Target: restriction endonuclease subunit S, from Bacteria (possibly one domain of it): NTTHNTHYDNDKLLMVNDEFPFEIPENWTWCRLGEIGEVIMGQSPKSENISGKGNLEFHQGKIFFTFKYIKPSNFYTNEITKVAPANSVLICVRAPVGEVNITNRRLCIGRGLCCIVPLQRMSEKFIYYWTKTLKRKFIQKATGSTFSSISMDVIKNEIVPLPPLSEQKRIVQKIEEIFTELDTIEENLT

Starting binder, a 66-residue minibinder: MLKEKLEKFFSDEIADYLASSLEKYMEDPEEYFEKNFGLKFENDKEDLKILIIYLVIESEYLESRR

In silico complex, binder last:
Amino acid sequence: NTTHNTHYDNDKLLMVNDEFPFEIPENWTWCRLGEIGEVIMGQSPKSENISGKGNLEFHQGKIFFTFKYIKPSNFYTNEITKVAPANSVLICVRAPVGEVNITNRRLCIGRGLCCIVPLQRMSEKFIYYWTKTLKRKFIQKATGSTFSSISMDVIKNEIVPLPPLSEQKRIVQKIEEIFTELDTIEENLT
Amino acid sequence: MLKEKLEKFFSDEIADYLASSLEKYMEDPEEYFEKNFGLKFENDKEDLKILIIYLVIESEYLESRR
């Protein structure tokens, strides 16, 4: 009997074998997003408390997302509801769902966003890149026909092939170097 | 050649595997994503970047066994 720990999420039962998409090196582990970062679902301040000035920059959703780093919104609030710390991974959780960015600064985040605050020994860039690969799974798991959204539980339970921190950084560098050469790679595909 | 570009980052055998995978993707991106990931395709440019990220991470096991 392999399931007698008091807490399946913490100790031994990280995921079901049939759901592992590929094999990983022996010093890696499959885990869940909620185990490597704190997932914080956004909460919008009242509209009258959002303006062009205030104590904290505010983002309702993905309008200012780029490929990687969220741009300034020019909206602020003094009603600080939910905070994404600097170096958090942002996910758009309201239609259209699944876009992913990073903030390099502290933000107030509204109901269209959540963030993943990396725990110690976690690279936010590694989490960002892996979470980008989950976009289609988030779309598939979104609920609601007209105003689709994804829940905290959907995000927390997504599986991650987690290497040690030094490998996370090495893999991020490799990905970014490949992207530097992306135009050349694209040309050879045509 | 695509394989030669990938050899900057991967062994010869794995660069060949990745080049083949990317070429299959370009032939029919929608089929590739559905077949290999069970996912619906929507955006060719973003999906290519997603595939590259995925293949880089997936390839680490294959490299570790060499």
């Amino acid at each position: 009997n392999t399931t007698h720990n008091t807490h399946y999420d913490n100790d031994k039962l990280l995921m079901v074998n049939d759901e592992f998409p590929f094999e990983i090196p022996e010093n890696w582990t499959w885990c869940r997003l909620g185990e490597i970062g704190e997932v914080i679902m956004g909460q919008s301040p009242k509209s009258e408390n959002i303006s062009g000035k205030g104590n904290l920059e505010f983002h309702q959703g993905k309008i200012f997302f780029t490929f990687k780093y969220i741009k300034p919104s020019n909206f602020y609030t003094n009603e600080i509801t939910k905070v994404a710390p600097a170096n958090s991974v942002l996910i758009c959780v309201r239609a259209p769902v699944g876009e992913v960015n990073i903030t390099n600064r502290r933000l107030c985040i509204g109901r269209g966003l959540c963030c993943i605050v990396p725990l110690q020994r976690m690279s936010e860039k590694f989490i960002y890149y892996w979470t980008k690969t989950l976009k289609r799974k988030f779309i598939q798991k979104a609920t609601g026909s007209t105003f689709s959204s994804i829940s905290m539980d959907v995000i927390k339970n997504e599986i991650v092939p987690l290497p040690p921190l030094s490998e996370q950084k090495r893999i991020v560098q490799k990905i970014e170097e490949i992207f530097t050469e992306l135009d050349t790679i694209e040309e050879n595909l045509t | 050649m695509l394989k030669e570009k990938l050899e900057k980052f991967f062994s010869d055998e794995i660069a060949d595997y990745l080049a083949s995978s990317l070429e299959k993707y370009m032939e029919d991106p929608e089929e590739y994503f559905e077949k290999n990931f069970g996912l619906k395709f929507e955006n060719d440019k973003e999906d290519l970047k997603i595939l590259i990220i995925y293949l880089v991470i997936e390839s680490e096991y294959l490299e570790s066994r060499r």

None of the proteins described here was made or tested; the structures and the effects on binding are all computed predictions.

### Step 1: K5R, D47Y, Y54A

Three replacements were made in the starting design. K5, on the binder's first helix, rested against the target's T184. D47, at the start of helix 4, formed a salt bridge with the target's R136. Y54, further along that helix, lay against the target's F22 and W130.

Let's talk about K5R, D47Y and Y54A together. They are predicted to hurt binding to the target, and badly. The model could not place this variant with any certainty, so its new contacts can't be read. A likely factor is that D47Y gave up a negative charge facing an arginine while Y54A removed an aromatic ring from an aromatic site, but the step can't separate the two. The starting design remained the parent sequence.

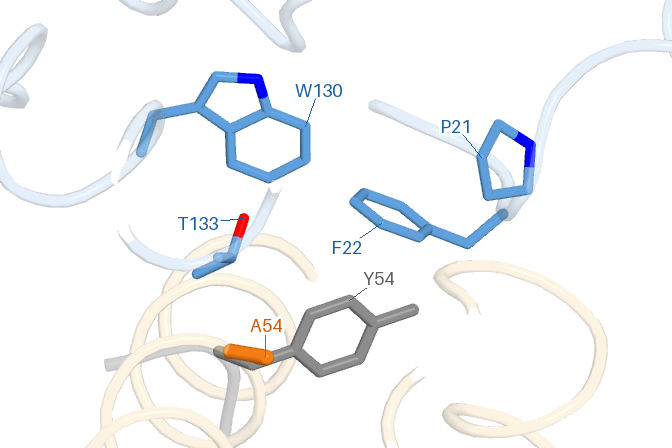
Y54A, with the old side chain in gray, the new one in orange, and target residues P21, F22, W130 and T133 in blue. Each close-up shows one of several predicted models, with close polar atoms joined by dashes; a bond that most other predictions lack is treated as absent in the text.

### Step 2: K5R, S21Q, E46D

K5R returned with different partners. S21, on helix 2, had no steady contact with the target. E46, in the loop before helix 4, formed a salt bridge with the target's K132.

With K5R, S21Q and E46D, the binder likely ranks above the parent sequence. R5 now formed a salt bridge with the target's E181 and touched I185. D46 gave up K132, lying against F67 instead and near the like-charged E99. Q21 still touched nothing steadily. The new charge pair at position 5 may have helped, though the three replacements were not tested apart. All three were carried forward.

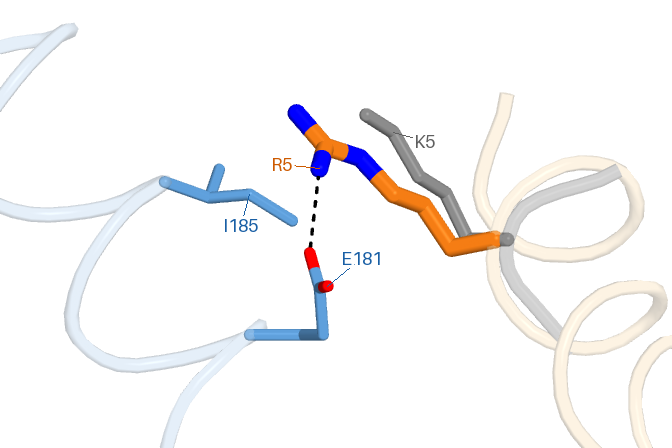
K5R, with the old binder laid onto the new pose, near target residues E181 and I185.

### Step 3: L39V, E42K, Y61E

L39 and E42 sit in the loop leading to helix 4, and both met the target's R136: L39 through its side chain, E42 through a backbone hydrogen bond. Y61, near the end of helix 4, lay against the target's E23, I24 and P25.

In terms of binding the target, L39V, E42K and Y61E presumably make the binder inferior to the parent sequence. V39 shifted to Q140, K42 lost its steady contact, and E61 touched I24, P25 and W28. One plausible reason is that K42 put a positive charge near R136, also positive. The parent sequence stayed as it was.

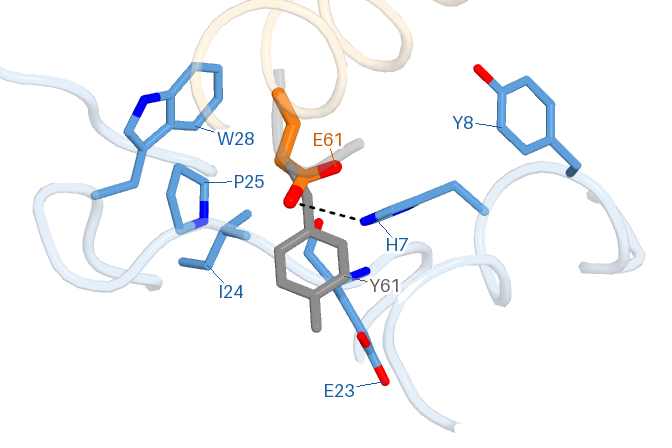
Y61E, with target residues H7, Y8, E23, I24, P25 and W28.

### Step 4: D46Q, K49A, E60M

D46 lay against the target's F67, near E99. K49, on helix 4, touched F67 and F179 and formed a salt bridge with the target's D183. E60, further along the helix, touched P25, W28 and I171. It sat close to the like-charged E167 but formed salt bridges with R170 and K174.

Let's talk about D46Q, K49A and E60M. They are predicted to hurt binding to the target by a wide margin. Q46 gained hydrogen bonds to E99 and K135, and A49 still touched F67 and F179. M60 kept most of its neighbors, but an uncharged side chain can't form salt bridges with R170 and K174. That loss, along with K49's, probably mattered. None of the three was kept.

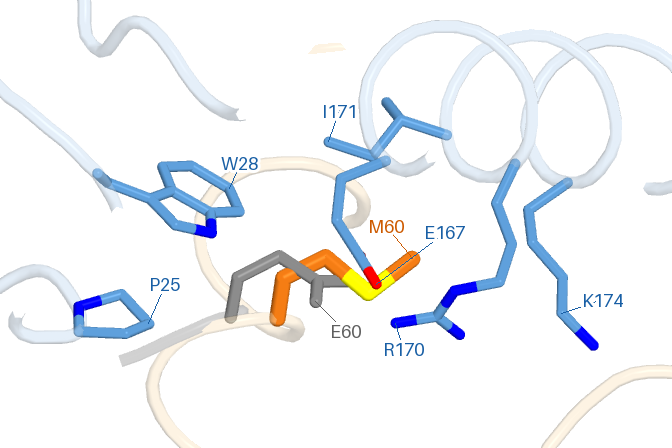
E60M, with target residues P25, W28, E167, R170, I171 and K174.

### Step 5: F10E, E58W, Y61H

F10, in the loop after the first helix, touched the target's K174 and I178. E58, on helix 4, lay against F22. Y61 was again in contact with E23, I24 and P25.

With F10E, E58W and Y61H, the binder likely ranks far below the parent sequence. The predicted placement was too uncertain to say what the new side chains touched. F10E swapped a greasy ring for a charge beside the greasy I178, which may be part of the problem, but the step doesn't isolate it. The parent sequence was unchanged.

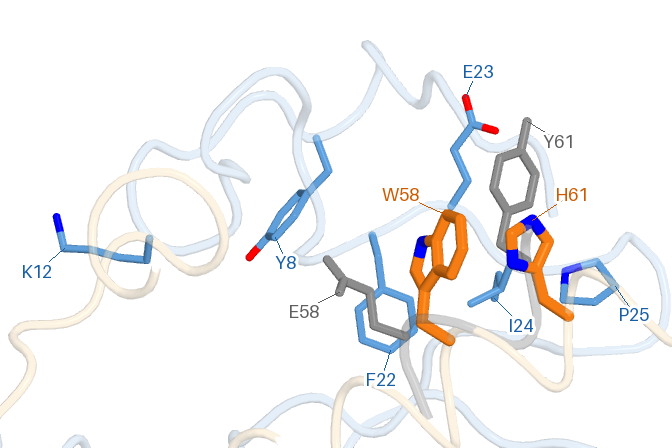
Y61H and E58W, with target residues Y8, K12, F22, E23, I24 and P25.

### Step 6: F9Y, Y17K, D46E

F9, near the end of the first helix, touched the target's K174, E177, I178 and E181. Y17, on helix 2, lay against the target's Y8. D46 was still against F67 and near E99.

In terms of binding the target, F9Y, Y17K and D46E presumably make the binder inferior to the parent sequence. Y9 kept every neighbor and added a hydrogen bond to E181, and E46 recovered the salt bridge with K132. K17, however, had no steady contact, so losing an aromatic neighbor for Y8 may have counted against the design. The gains at positions 9 and 46 don't explain the result. The parent sequence carried on.

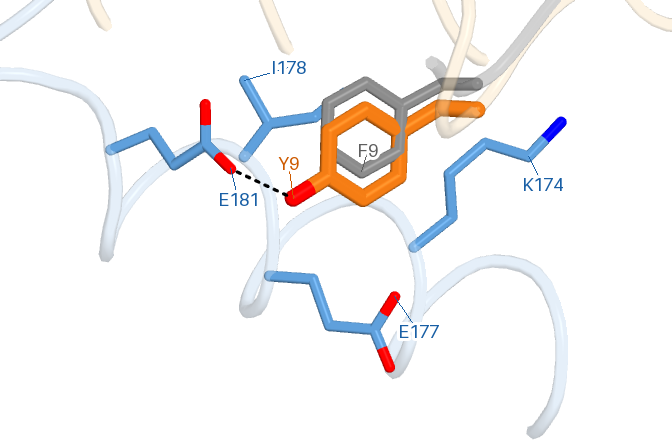
F9Y, with target residues K174, E177, I178 and E181.

### Step 7: R5M, L39D, K49I

R5 held its salt bridge with the target's E181 and touched I185. L39 lay against R136. K49 touched F67 and F179 and paired with D183.

Let's talk about R5M, L39D and K49I. They are predicted not to change binding to the target noticeably. M5 touched E181, L182 and I185, D39 formed a hydrogen bond to Q140, and I49 stayed against F67 and F179. Two salt bridges were gone, but greasy side chains had taken their places beside greasy neighbors, which may have evened things out. With no clear gain, the parent sequence stayed.

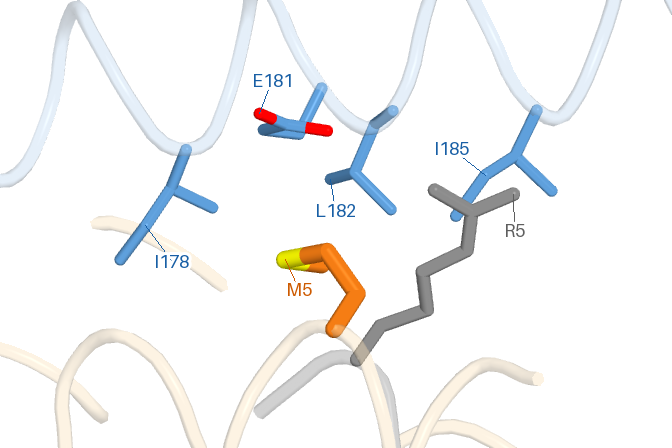
R5M, with target residues I178, E181, L182 and I185.

### Step 8: F9V, F37L, L62V

F9 touched K174, E177, I178 and E181. F37, on helix 3, had no steady contact with the target. L62, near the end of helix 4, lay against the target's Y8.

With F9V, F37L and L62V, the binder likely ranks alongside the parent sequence. V9 kept K174, E177 and I178 but lost E181. V62 no longer reached Y8, and L37 remained without a steady contact. All three replacements kept a hydrophobic residue, which may be why so little changed. The parent sequence was retained.

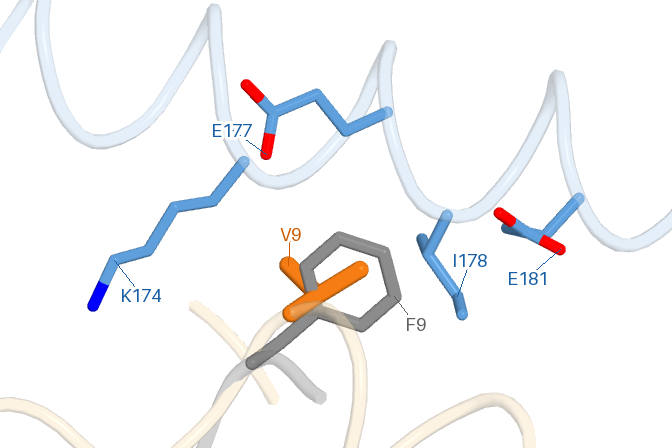
F9V, with target residues K174, E177, I178 and E181.

### Step 9: R5E, I14T, S64Q

R5 still paired with the target's E181 and touched I185. I14, on helix 2, had no steady contact. S64, near the binder's end, lay against P25.

In terms of binding the target, R5E, I14T and S64Q presumably make the binder superior to the parent sequence. Q64 kept P25 and added a hydrogen bond to E167, a plausible benefit of a longer polar side chain. E5 is harder to explain: it touched T184 but sat near E181, which has the same charge. T14 made no steady contact. Elsewhere, L2 and M26 came to rest against L189. All three replacements were carried forward.

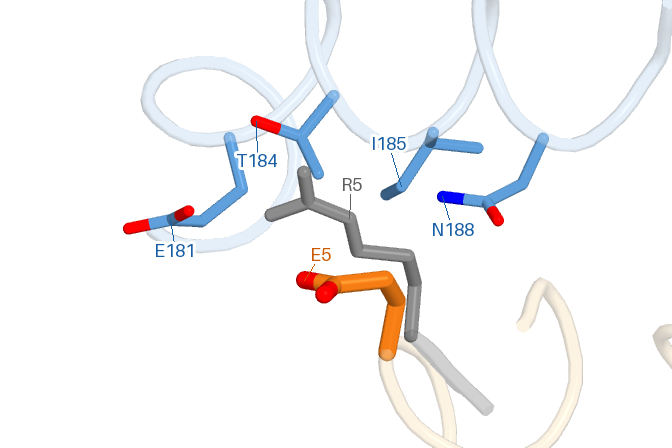
R5E, with target residues E181, T184, I185 and N188.

### Step 10: E5R, M26L, L62E

E5 lay against T184, near E181. M26, on helix 2, touched the target's L189. L62 now had no steady contact.

Let's talk about E5R, M26L and L62E. They are predicted to hurt binding to the target severely. R5 regained its salt bridge with E181 and its contact with I185, so that pairing did not rescue the design. L26 lost L189, and E62 touched nothing steadily. Reduced hydrophobic contact around L189 may have contributed. The parent sequence from step 9 stood.

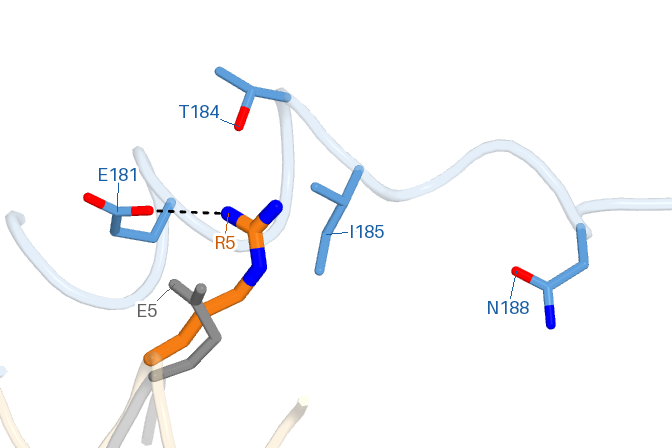
E5R, with target residues E181, T184, I185 and N188.

### Step 11: T14E, E42V, R65Y

Neither T14 nor R65, near the binder's end, had a steady contact. E42 made only faint contact with the target's R136.

With T14E, E42V and R65Y, the binder likely ranks below the parent sequence. E14 grazed K174, V42 formed a backbone hydrogen bond to R136, and Y65 found no steady partner. Valine can't offer R136 a negative charge, which may be one cost. Hydrogen bonds from F9's backbone to K174 and from Q64 to E167 also disappeared. Nothing was carried forward.

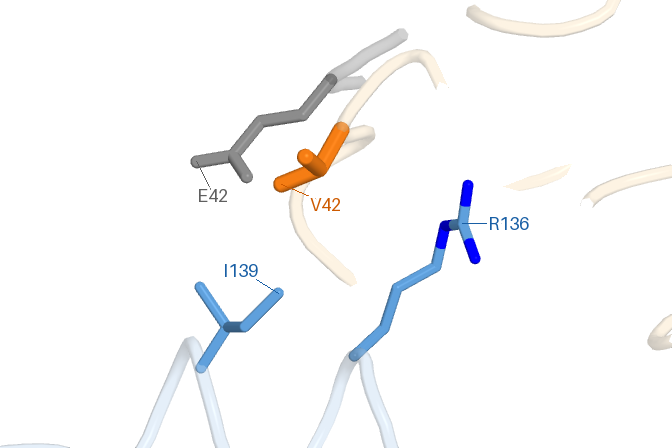
E42V, with target residues R136 and I139.

### Step 12: Y32F, D44P, I52V

Y32, on helix 3, had no steady contact. D44, in the loop before helix 4, formed a salt bridge with the target's K135 while sitting near the like-charged E99. I52, on helix 4, lay against F179.

In terms of binding the target, Y32F, D44P and I52V presumably make the binder far inferior to the parent sequence. V52 touched both I178 and F179, and F32 still had no steady contact. P44 had none either; being uncharged, it could not pair with K135, a likely part of the loss. The parent sequence was kept.

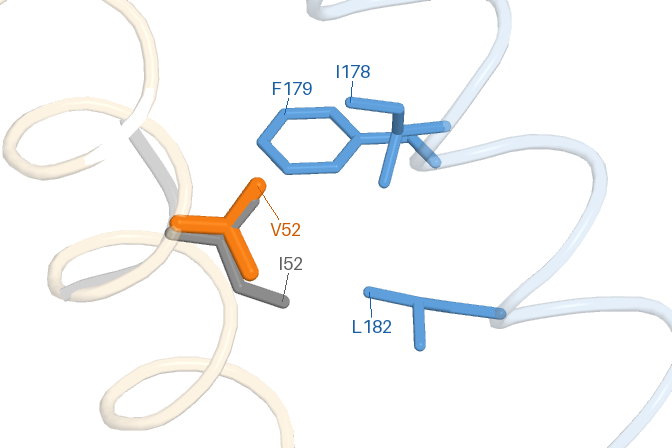
I52V, with target residues I178, F179 and L182.

### Step 13: I52V, E58S, L62E

I52V came back in new company. I52 touched F179, E58 lay against F22, and L62 had no steady contact.

Let's talk about I52V, E58S and L62E. They are predicted to hurt binding to the target. V52 again reached I178 and F179, S58 still met F22, and E62 remained without a steady partner. These contacts don't explain the loss, and the step can't say which replacement caused it. The parent sequence was unchanged.

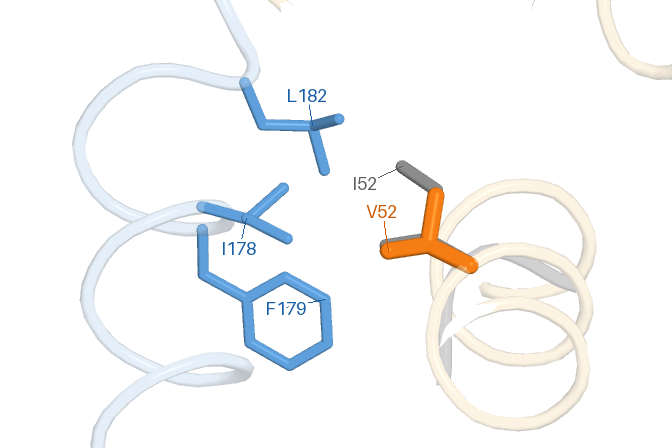
I52V, with target residues I178, F179 and L182.

### Step 14: E5R, E58S, L62E

E5 touched T184 near E181, E58 met F22, and L62 had no steady contact.

With E5R, E58S and L62E, the binder likely ranks below the parent sequence. This time R5 touched I185 without forming a salt bridge to E181. S58 held on to F22, and E62 again found nothing steady. L2 and M26 both lost L189, so weaker hydrophobic contact there may be involved. The parent sequence remained.

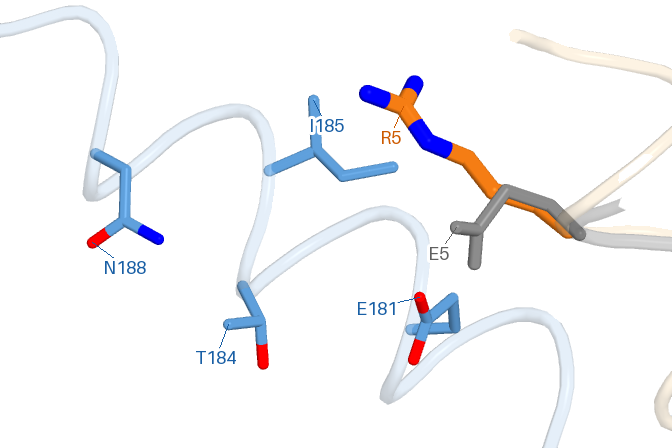
E5R, with target residues E181, T184, I185 and N188.

### Step 15: E5Y, F9Y, E63D

E5 lay against T184 near E181. F9 touched E177, I178 and E181, with a backbone hydrogen bond to K174. E63, near the end of helix 4, only grazed K174.

In terms of binding the target, E5Y, F9Y and E63D presumably make the binder inferior to the parent sequence. Y5 and Y9 each formed a hydrogen bond to E181, but D63 had no steady contact. L2 and M26 again lost L189, which may have outweighed the new polar contacts. The replacements were dropped.

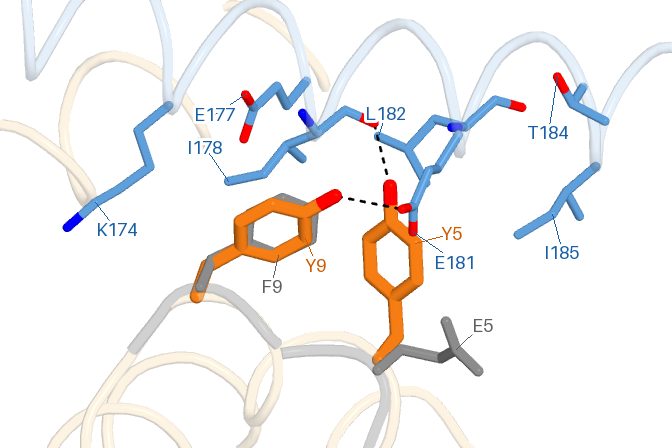
F9Y and E5Y, with target residues K174, E177, I178, E181, L182, T184 and I185.

### The best design

The best design overall is the one from step 9. It differs from the start by K5E, I14T, S21Q, E46D and S64Q, and is predicted to bind far better.

Final binder: MLKEELEKFFSDETADYLASQLEKYMEDPEEYFEKNFGLKFENDKDDLKILIIYLVIESEYLEQRR

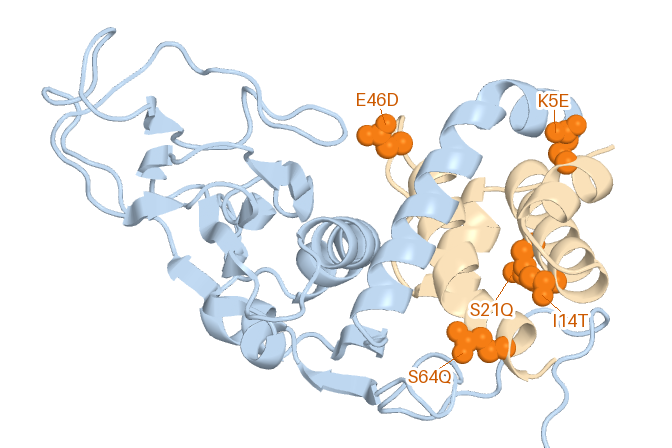
The whole final complex, with the target in pale blue, the binder in pale orange, and the side chains that differ from the start as orange spheres.

### What this target wants from a binder

The predictions favor a binder whose fourth helix carries much of the interface. I53 and I57 supply hydrophobic contact there, and Y54 and Y61 supply aromatic rings near F22, W130, I24 and P25. Every design that replaced Y54 or Y61 ranked lower, though always with other changes.

Charge matters around that greasy core. Acidic residues at 44, 47 and 60 suit the target's K135, R136 and R170, and designs that removed them fell far behind. E42 also looks worth keeping, since both lysine and valine there came with losses. At position 46 aspartate is favored over glutamate or glutamine, and at 64 glutamine looks useful for reaching E167. None of these effects was isolated.

On the first helix, position 9 wants a hydrophobic side chain: valine came through level, while tyrosine appeared in two weaker designs despite its extra hydrogen bond. F10 is best left alone. Position 5 is a caution against reading contacts too literally, because glutamate sits in the best design beside a like-charged residue, and arginine did worse there in later combinations. Hydrophobic contact from L2 and M26 with L189 seems worth protecting.

Finally, avoid glutamate at 62, which appeared only in weaker designs, and be wary of trimming I52 or changing E58. Those warnings rest on combined replacements, so they are leads to test one at a time.